# Mutating a nanobody against precorrin-2 C(20)-methyltransferase

The target is precorrin-2 C(20)-methyltransferase from Clostridia: MRKGKLYGVGVGPGDKELLTLKALRVLKEADIIASPVTKGGGKAAYDIVSEYIKDKKVIEFVMPMSKDHSELRKNYEETANMIAGYLDKGADIAFITLGDVTVYSTYMKVNEIVKDMGFETELIPGITSFCAAAARLNTALCERNEPLVIMPASYELSADLMLLPGTKVFMKAGREADRLCDILRDCGCDAKVYMAERCGMEGERFAYNLEEINMPVGYFTLFIVKQHMAEE

The starting nanobody, numbered sequentially rather than by an antibody scheme: EVQLVESGGGLVQPGGSLRLSCTTSTSISSFDIMGWYRQAPGKQRELVASILDSGRIHYADSMKGRFTISRDNARNTVFLEMNNLTTEDTAVYYCNAFIIISFPYSQNYWGQGTQVTVSS

The two are predicted to dock like this:
């Protein structure tokens, strides 16, 4: 007996041409599209794919911005239970996610609950925001044997973090952007600092150094900080 | 209150056919998915077939080719045509309707079931 399958689908960071062929195929084959909606009604992932899913039933799921672990857990469980209602009847669901589904996506919490219920799941990669940003800035994201570290901008910022050689990507900067810029100015390092806001979306902005950054910046903002190891 | 009423069950010989009907007290276009389940004695309830409000249809693998689900929106009725029946098809058949009302509320509605018995 076949139950429905849940697909977590990364739809890329904004530019509609960065939608993968595999994501498009899964969206076309799915019975139902699950679309996250933010508190303010934002539908960034939906906006990327809307022209390809006009004939599909779309179910909206509110994704909380809360730090309350019990409220978050309840939301993920409720979302998973509603999804399971369709899967149990043989319907396939594609849950769309901005960027790549595996990179800081709250969808993964729902995915694990649905998998634990015994349903089949599959993840479809999408182009990450930091890859799209590096390409748009026309710079290498990481080079040679230097490490690449990806973190949310809300992660505890320390001097040790700023001393790491290679590339540091700070995602979802928004409110943390001022503090990050102050740390970068104070470190006295040779870092090359880039910023991308809403890359591939309407109202996109880029900065190629700290001086070009005009505050305030929104939630869809990332920094790429490149610091090469010193030559001896 | 939403009610689902099944009919068309009964006794049939192996190789025979039956047509089950499920009539709803409300418009069937208001549900996201409708379908048929069955439960044989001592076994778990299993999906037989489902039909989405879009018209897309799903069958359990063992029923494909023998069973056909369809709907008549004007009569608020979902049908299950069963052909080439075997004793293994003996079960109570249940109609089901599912809808998400609004996040986080969803509802499953079940009929009371109709007995299908396949024996010589």
């Amino acid at each position: 007996m076949r139950k429905g399958k849940l697909y977590g689908v990364g739809v890329g960071p904004g530019d509609k041409e960065l939608l993968t062929l595999k994501a498009l195929r899964v969206l076309k084959e799915a019975d139902i599209i699950a679309s996250p909606v933010t508190k303010g009604g934002g539908k960034a992932a939906y906006d990327i794919v809307s022209e390809y899913i006009k004939d599909k039933k779309v179910i909206e799921f509110v994704m909380p911005m809360s730090k309350d672990h019990s409220e978050l857990r309840k939301n993920y469980e409720e979302t998973a239970n509603m999804i399971a209602g369709y899967l149990d009847k043989g319907a396939d669901i594609a849950f769309i996610t901005l960027g790549d589904v595996t990179v800081y996506s709250t969808y993964m919490k729902v995915n694990e609950i649905v998998k634990d219920m015994g349903f089949e799941t599959e993840l479809i990669p999408g182009i990450t925001s930091f890859c799209a940003a590096a390409a748009r800035l026309n710079t290498a994201l990481c080079e040679r044997n230097e490490p690449l570290v990806i973190m949310p901008a809300s992660y505890e910022l320390s001097a040790d973090l700023m001393l790491l050689p290679g590339t540091k990507v700070f995602m979802k900067a928004g409110r943390e952007a001022d503090r990050l810029c102050d740390i970068l100015r104070d470190c006295g390092c040779d870092a090359k600092v880039y910023m991308a806001e809403r890359c591939g979306m309407e109202g996109e902005r880029f900065a190629y150094n700290l001086e070009e950054i005009n505050m305030p910046v929104g939630y869809f903002t990332l920094f790429i900080v490149k610091q090469h190891m010193a030559e001896e | 209150e939403v009610q689902l009423v099944e009919s068309g069950g009964g006794l049939v010989q192996p190789g025979g056919s039956l047509r089950l009907s499920c009539t709803t007290s409300t418009s069937i276009s208001s549900f996201d998915i409708m379908g048929w389940y069955r439960q044989a004695p001592g076994k778990q309830r299993e999906l037989v077939a489902s039909i989405l409000d879009s018209g897309r249809i799903h069958y359990a693998d063992s029923m494909k080719g023998r069973f056909t689900i369809s709907r008549d929106n004007a009569r608020n009725t979902v049908f299950l045509e069963m052909n080439n029946l075997t004793t293994e098809d003996t079960a109570v058949y249940y109609c089901n309707a599912f809808i998400i009302i609004s996040f986080p509320y969803s509802q499953n509605y079940w009929g009371q079931g109709t007995q299908v018995t396949v024996s010589s």

Every structure and effect described here is a computed prediction, and none has been confirmed by experiment.

1. With L52→V/R56→L/F98→T/P104→V included, the binder is predicted to underperform the starting nanobody, our first template. In the template, R56 forms a salt bridge with target D31, and F98 lies against target G85, Y86 and K89. The mutant docks differently: V52 moves to target A84 and D88, L56 meets target K3 and F119, and T98 has no stable partner. Losing the charge pair and the aromatic packing together probably undoes the original pose.

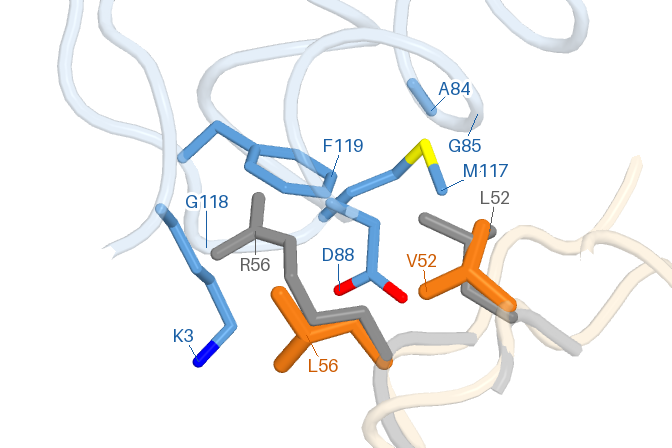
R56→L and L52→V near target K3, A84, D88 and F119, with the old binder laid onto the new pose, old side chains gray, new ones orange and target residues blue. These views use one predicted model apiece and draw its polar contacts as dashes; some don't hold up in repeat predictions, and the text doesn't count them.

2. For I33→W/H58→R, the predicted outcome is a far looser binder than the template. The template's I33 rests on target Y86 and K89, while its H58 hydrogen-bonds to target D31 and the G90 backbone. Both replacements are larger and may crowd these sites, but the mutant cannot be placed reliably enough to tell.

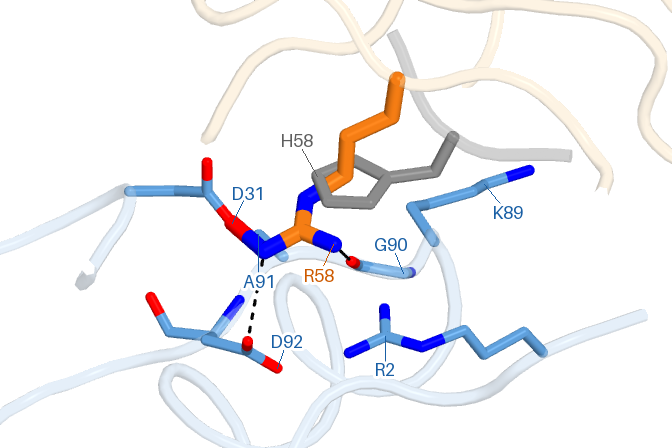
H58→R beside target R2, D31, G90 and A91.

3. Next comes L52→Y/F98→T, and modelled binding drops sharply, with no convincing docking arrangement. A bulky ring replaces the leucine that sits on target D31 and I32, and threonine again removes the phenyl group from the target helix. Either could be responsible.

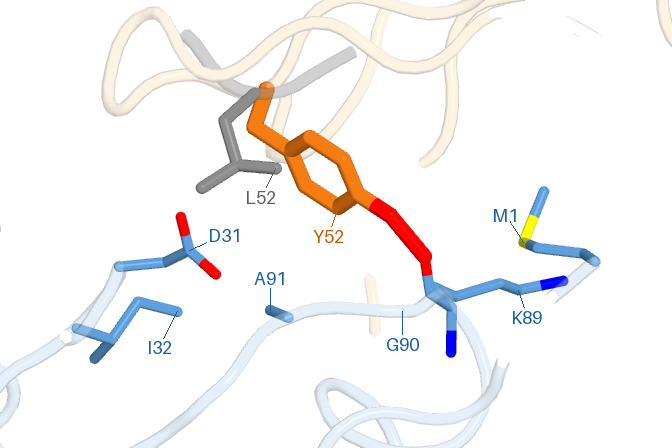
L52→Y among target D31, I32 and A91.

4. In simulations of the complex, I33→E/H58→Y/I100→W/F103→L binds far less favorably than the template. Three of these mutations alter hydrophobic contacts: binder I33 on target Y86, I100 on target I59, M82 and Y86, and F103 around target F61 and M82. Charge and altered bulk plausibly spoil that fit, though there is no dependable pose to inspect.

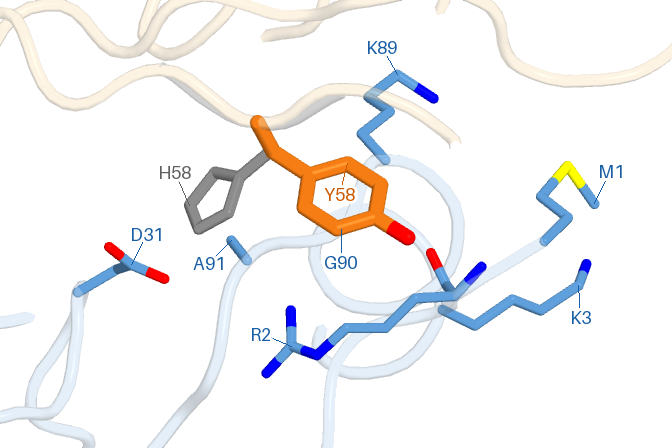
H58→Y near target D31, G90 and A91, with the mutant laid onto the template's pose.

5. Given H58→N/F103→G, the binder is expected to fall far short of the template. Asparagine may not reproduce the histidine's hydrogen bonds, and glycine removes the ring covering target F61, E78, T79 and M82. The mutant's placement is too uncertain to show whether anything compensates.

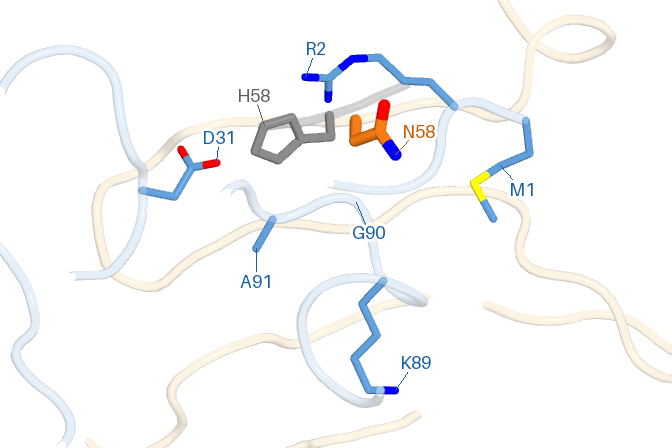
H58→N alongside target D31, K89 and G90.

6. The prediction for I33→D/R56→N/N96→D/P104→R is much looser binding, without a settled pose. The binder gives up the arginine that pairs with target D31 and the proline against target E78. Aspartates at 33 and 96 might complement target K89, but I33 offers nonpolar packing that a carboxylate is unlikely to replace.

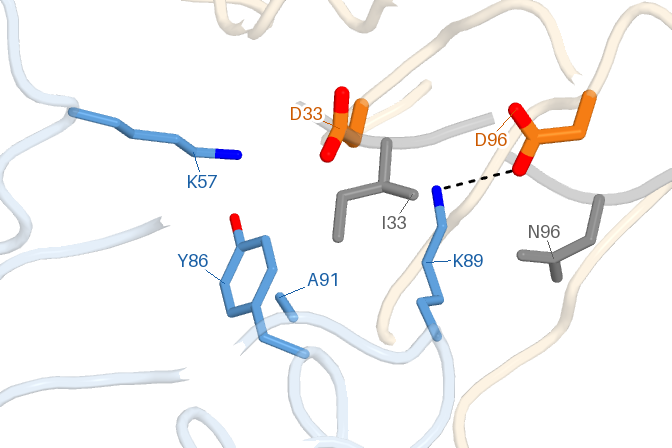
I33→D and N96→D near target K57, Y86 and K89.

7. With I99→N/I100→T, computed binding rises, and this mutant becomes the template. Binder T100 keeps the isoleucine's packing on target I59 and M82 and adds side-chain and backbone hydrogen bonds to target Y86. Binder N99 only grazes that tyrosine, where I99 had no steady contact. Elsewhere, target K89 gains packing from binder Y37 and loses its hydrogen bond to binder N108. Threonine seems the likelier contributor, since it serves both nonpolar and polar partners, but the two mutations are not tested apart.

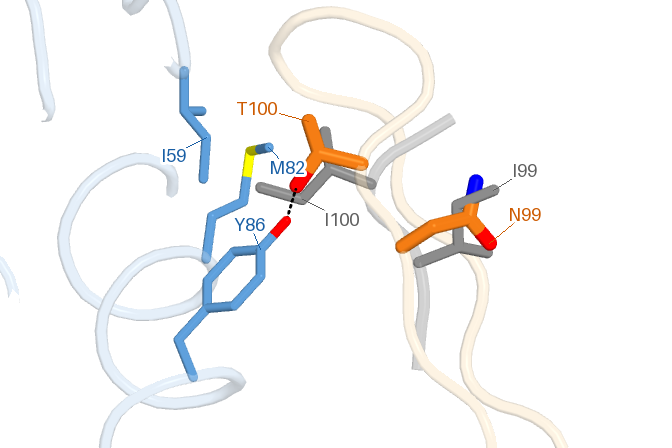
I100→T and I99→N with target I59, M82 and Y86.

8. In the modelled complex, H58→N/F98→I binds more favorably than the template and replaces it. The pose shifts, and binder N58 hydrogen-bonds to the target K89 backbone, whereas histidine bonded to D31 and G90. Binder I98 retains target G85 and Y86 but leaves K89. New hydrogen bonds join binder Y37 to target K89, and binder R56 and D61 to the backbones of target G90 and M1, respectively. The smaller side chains may let the whole face reseat.

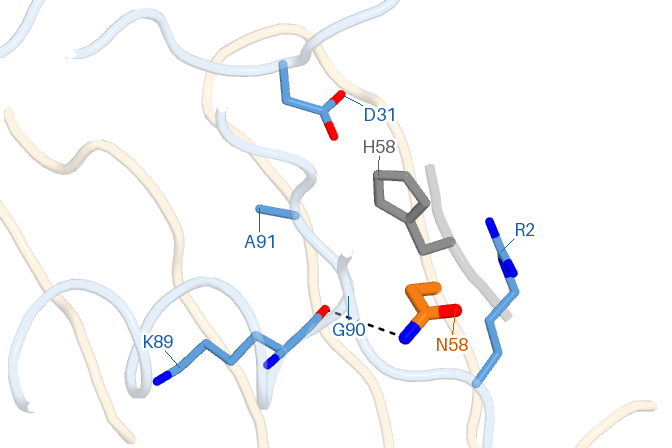
H58→N next to target D31, K89, G90 and A91.

9. Once D53→I/Y59→I/F103→G/S106→M is included, the binder is predicted to outbind the template, so all four mutations carry forward. Binder M106 reaches target Y86, where serine lay against M82, while the new isoleucines at 53 and 59 only brush target K57 and M1. Binder G103 gives up extensive ring packing but keeps a backbone hydrogen bond with target E60. Binder N58 now lies on target M1, and I98 picks up target K89. The flexible methionine may offset some of the lost packing. Both mutations from mutant 5 are now present, so their effect appears to depend on the surrounding sequence.

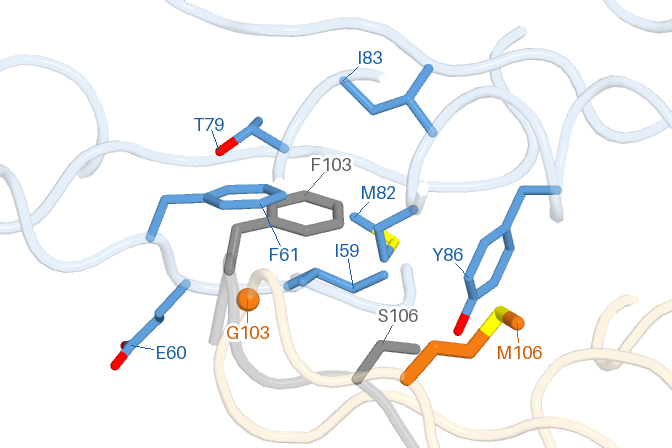
F103→G and S106→M with target E60, F61, M82 and Y86.

10. For S102→Y/P104→F, the calculation points to a far looser binder than the template. Binder F104 contacts target F61, V62 and M82 in place of proline's contact with E78, and Y102 loses serine's faint touch on target E60. Two hydrogen bonds disappear, from binder G103 to target E60 and from binder N99 to target K57. The added rings, or the loss of proline's rigidity, may pull the CDR3 loop out of register.

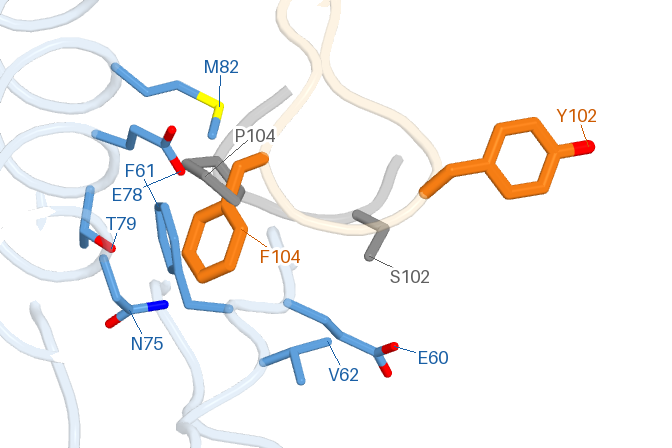
P104→F and S102→Y near target E60, F61, V62, E78 and M82.

11. On making I33→V/L52→I/N58→H/I98→F, modelled binding holds about steady, and the template stays. Binder V33 keeps target K89 but loses Y86, while I52 packs as leucine did. The restored H58 and F98 regain target G90 and G85, and binder I53 and S54 engage target K57 and D31. Against that, binder N99 and T100 lose their hydrogen bonds to target K57. Gains and losses apparently cancel.

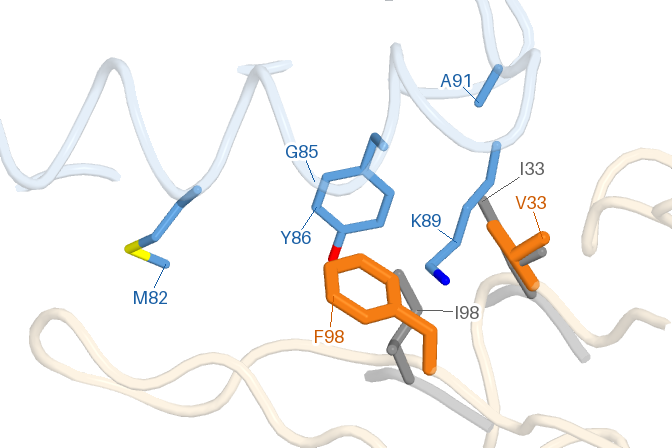
I98→F and I33→V against target G85, Y86 and K89.

12. In simulation, N99→E/I101→N binds far less favorably than the template. Glutamate might be expected to pair with target K57, yet E99 loses the asparagine's hydrogen bond to it and merely skims target Y86. Binder N101 loses a marginal contact with target E60. Binder T100 also loses its backbone bond to target Y86, and P104 leaves target E78, suggesting a disturbance along the loop.

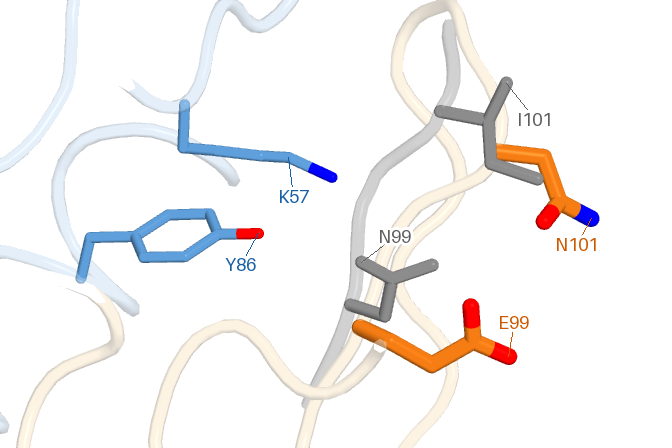
N99→E and I101→N with target K57 and Y86.

13. As long as it carries I98→E/T100→D, the binder is expected to trail the template by a wide margin. Both acids form salt bridges, E98 with target K89 and D100 with target K57. However, both positions lose their hold on target Y86, and binder S50, R56 and N96 lose hydrogen bonds around target K89 and G90. Pairing with surface lysines probably cannot repay those losses and the cost of desolvating two carboxylates.

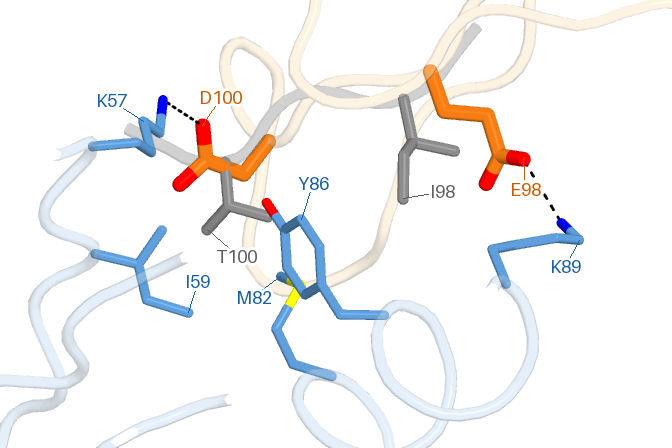
T100→D and I98→E among target K57, M82, Y86 and K89.

14. For I33→R/I59→P/I98→V/S102→D, the computed result is a far weaker binder than the template. The template's I33 and I98 both press on target Y86 and K89, so arginine and the shorter valine may weaken the same patch. Proline could also distort the binder backbone at 59. With no trustworthy pose, the cause remains open.

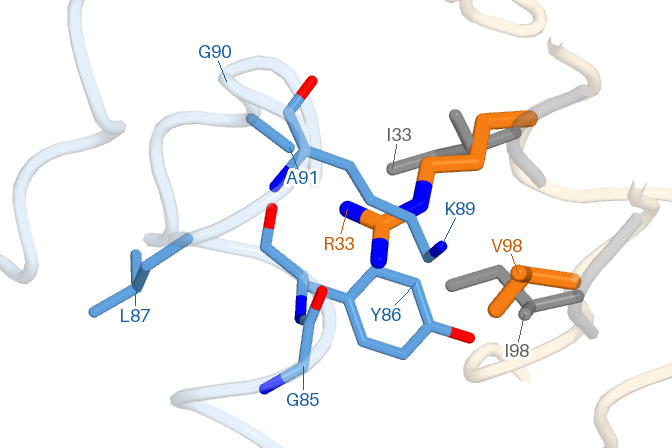
I33→R and I98→V near target G85, Y86 and K89, with the mutant laid onto the template's pose.

The best design is mutant 9, which has a confidently modelled interface and is predicted to bind far better than the start. It carries D53→I/H58→N/Y59→I/F98→I/I99→N/I100→T/F103→G/S106→M: EVQLVESGGGLVQPGGSLRLSCTTSTSISSFDIMGWYRQAPGKQRELVASILISGRINIADSMKGRFTISRDNARNTVFLEMNNLTTEDTAVYYCNAINTISGPYMQNYWGQGTQVTVSS

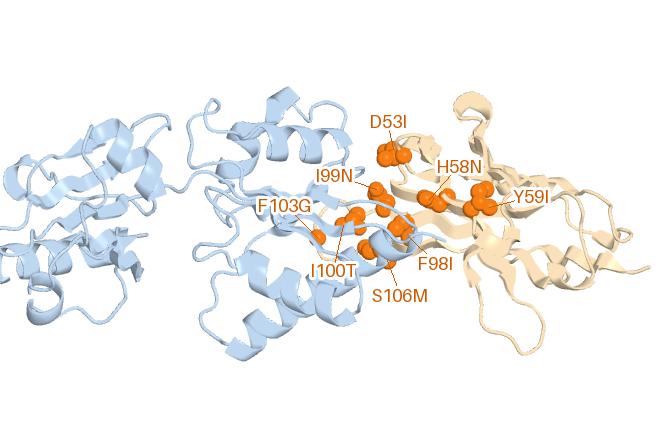
The final complex, with the target pale blue, the binder pale orange and side chains that differ from the start as orange spheres.

The predictions favor a binder that surrounds target Y86 and K89 with nonpolar packing and neutral hydrogen bonds. That means a compact aliphatic residue at binder position 33, isoleucine or phenylalanine at 98, threonine at 100 and methionine at 106, with Y37, S50 and N96 bonding to target K89. Around this core, they favor salt bridges from binder D32 to target K57 and from binder R56 to target D31. They also favor a CDR3 shape that keeps N99 on target K57, the G103 backbone on target E60 and P104 on target E78.

They disfavor charge or great bulk at binder position 33, acids at 98 through 100, threonine at 98, and aromatic rings at 102 and 104 together. Every mutant combines several changes, so these preferences for individual positions remain inferences.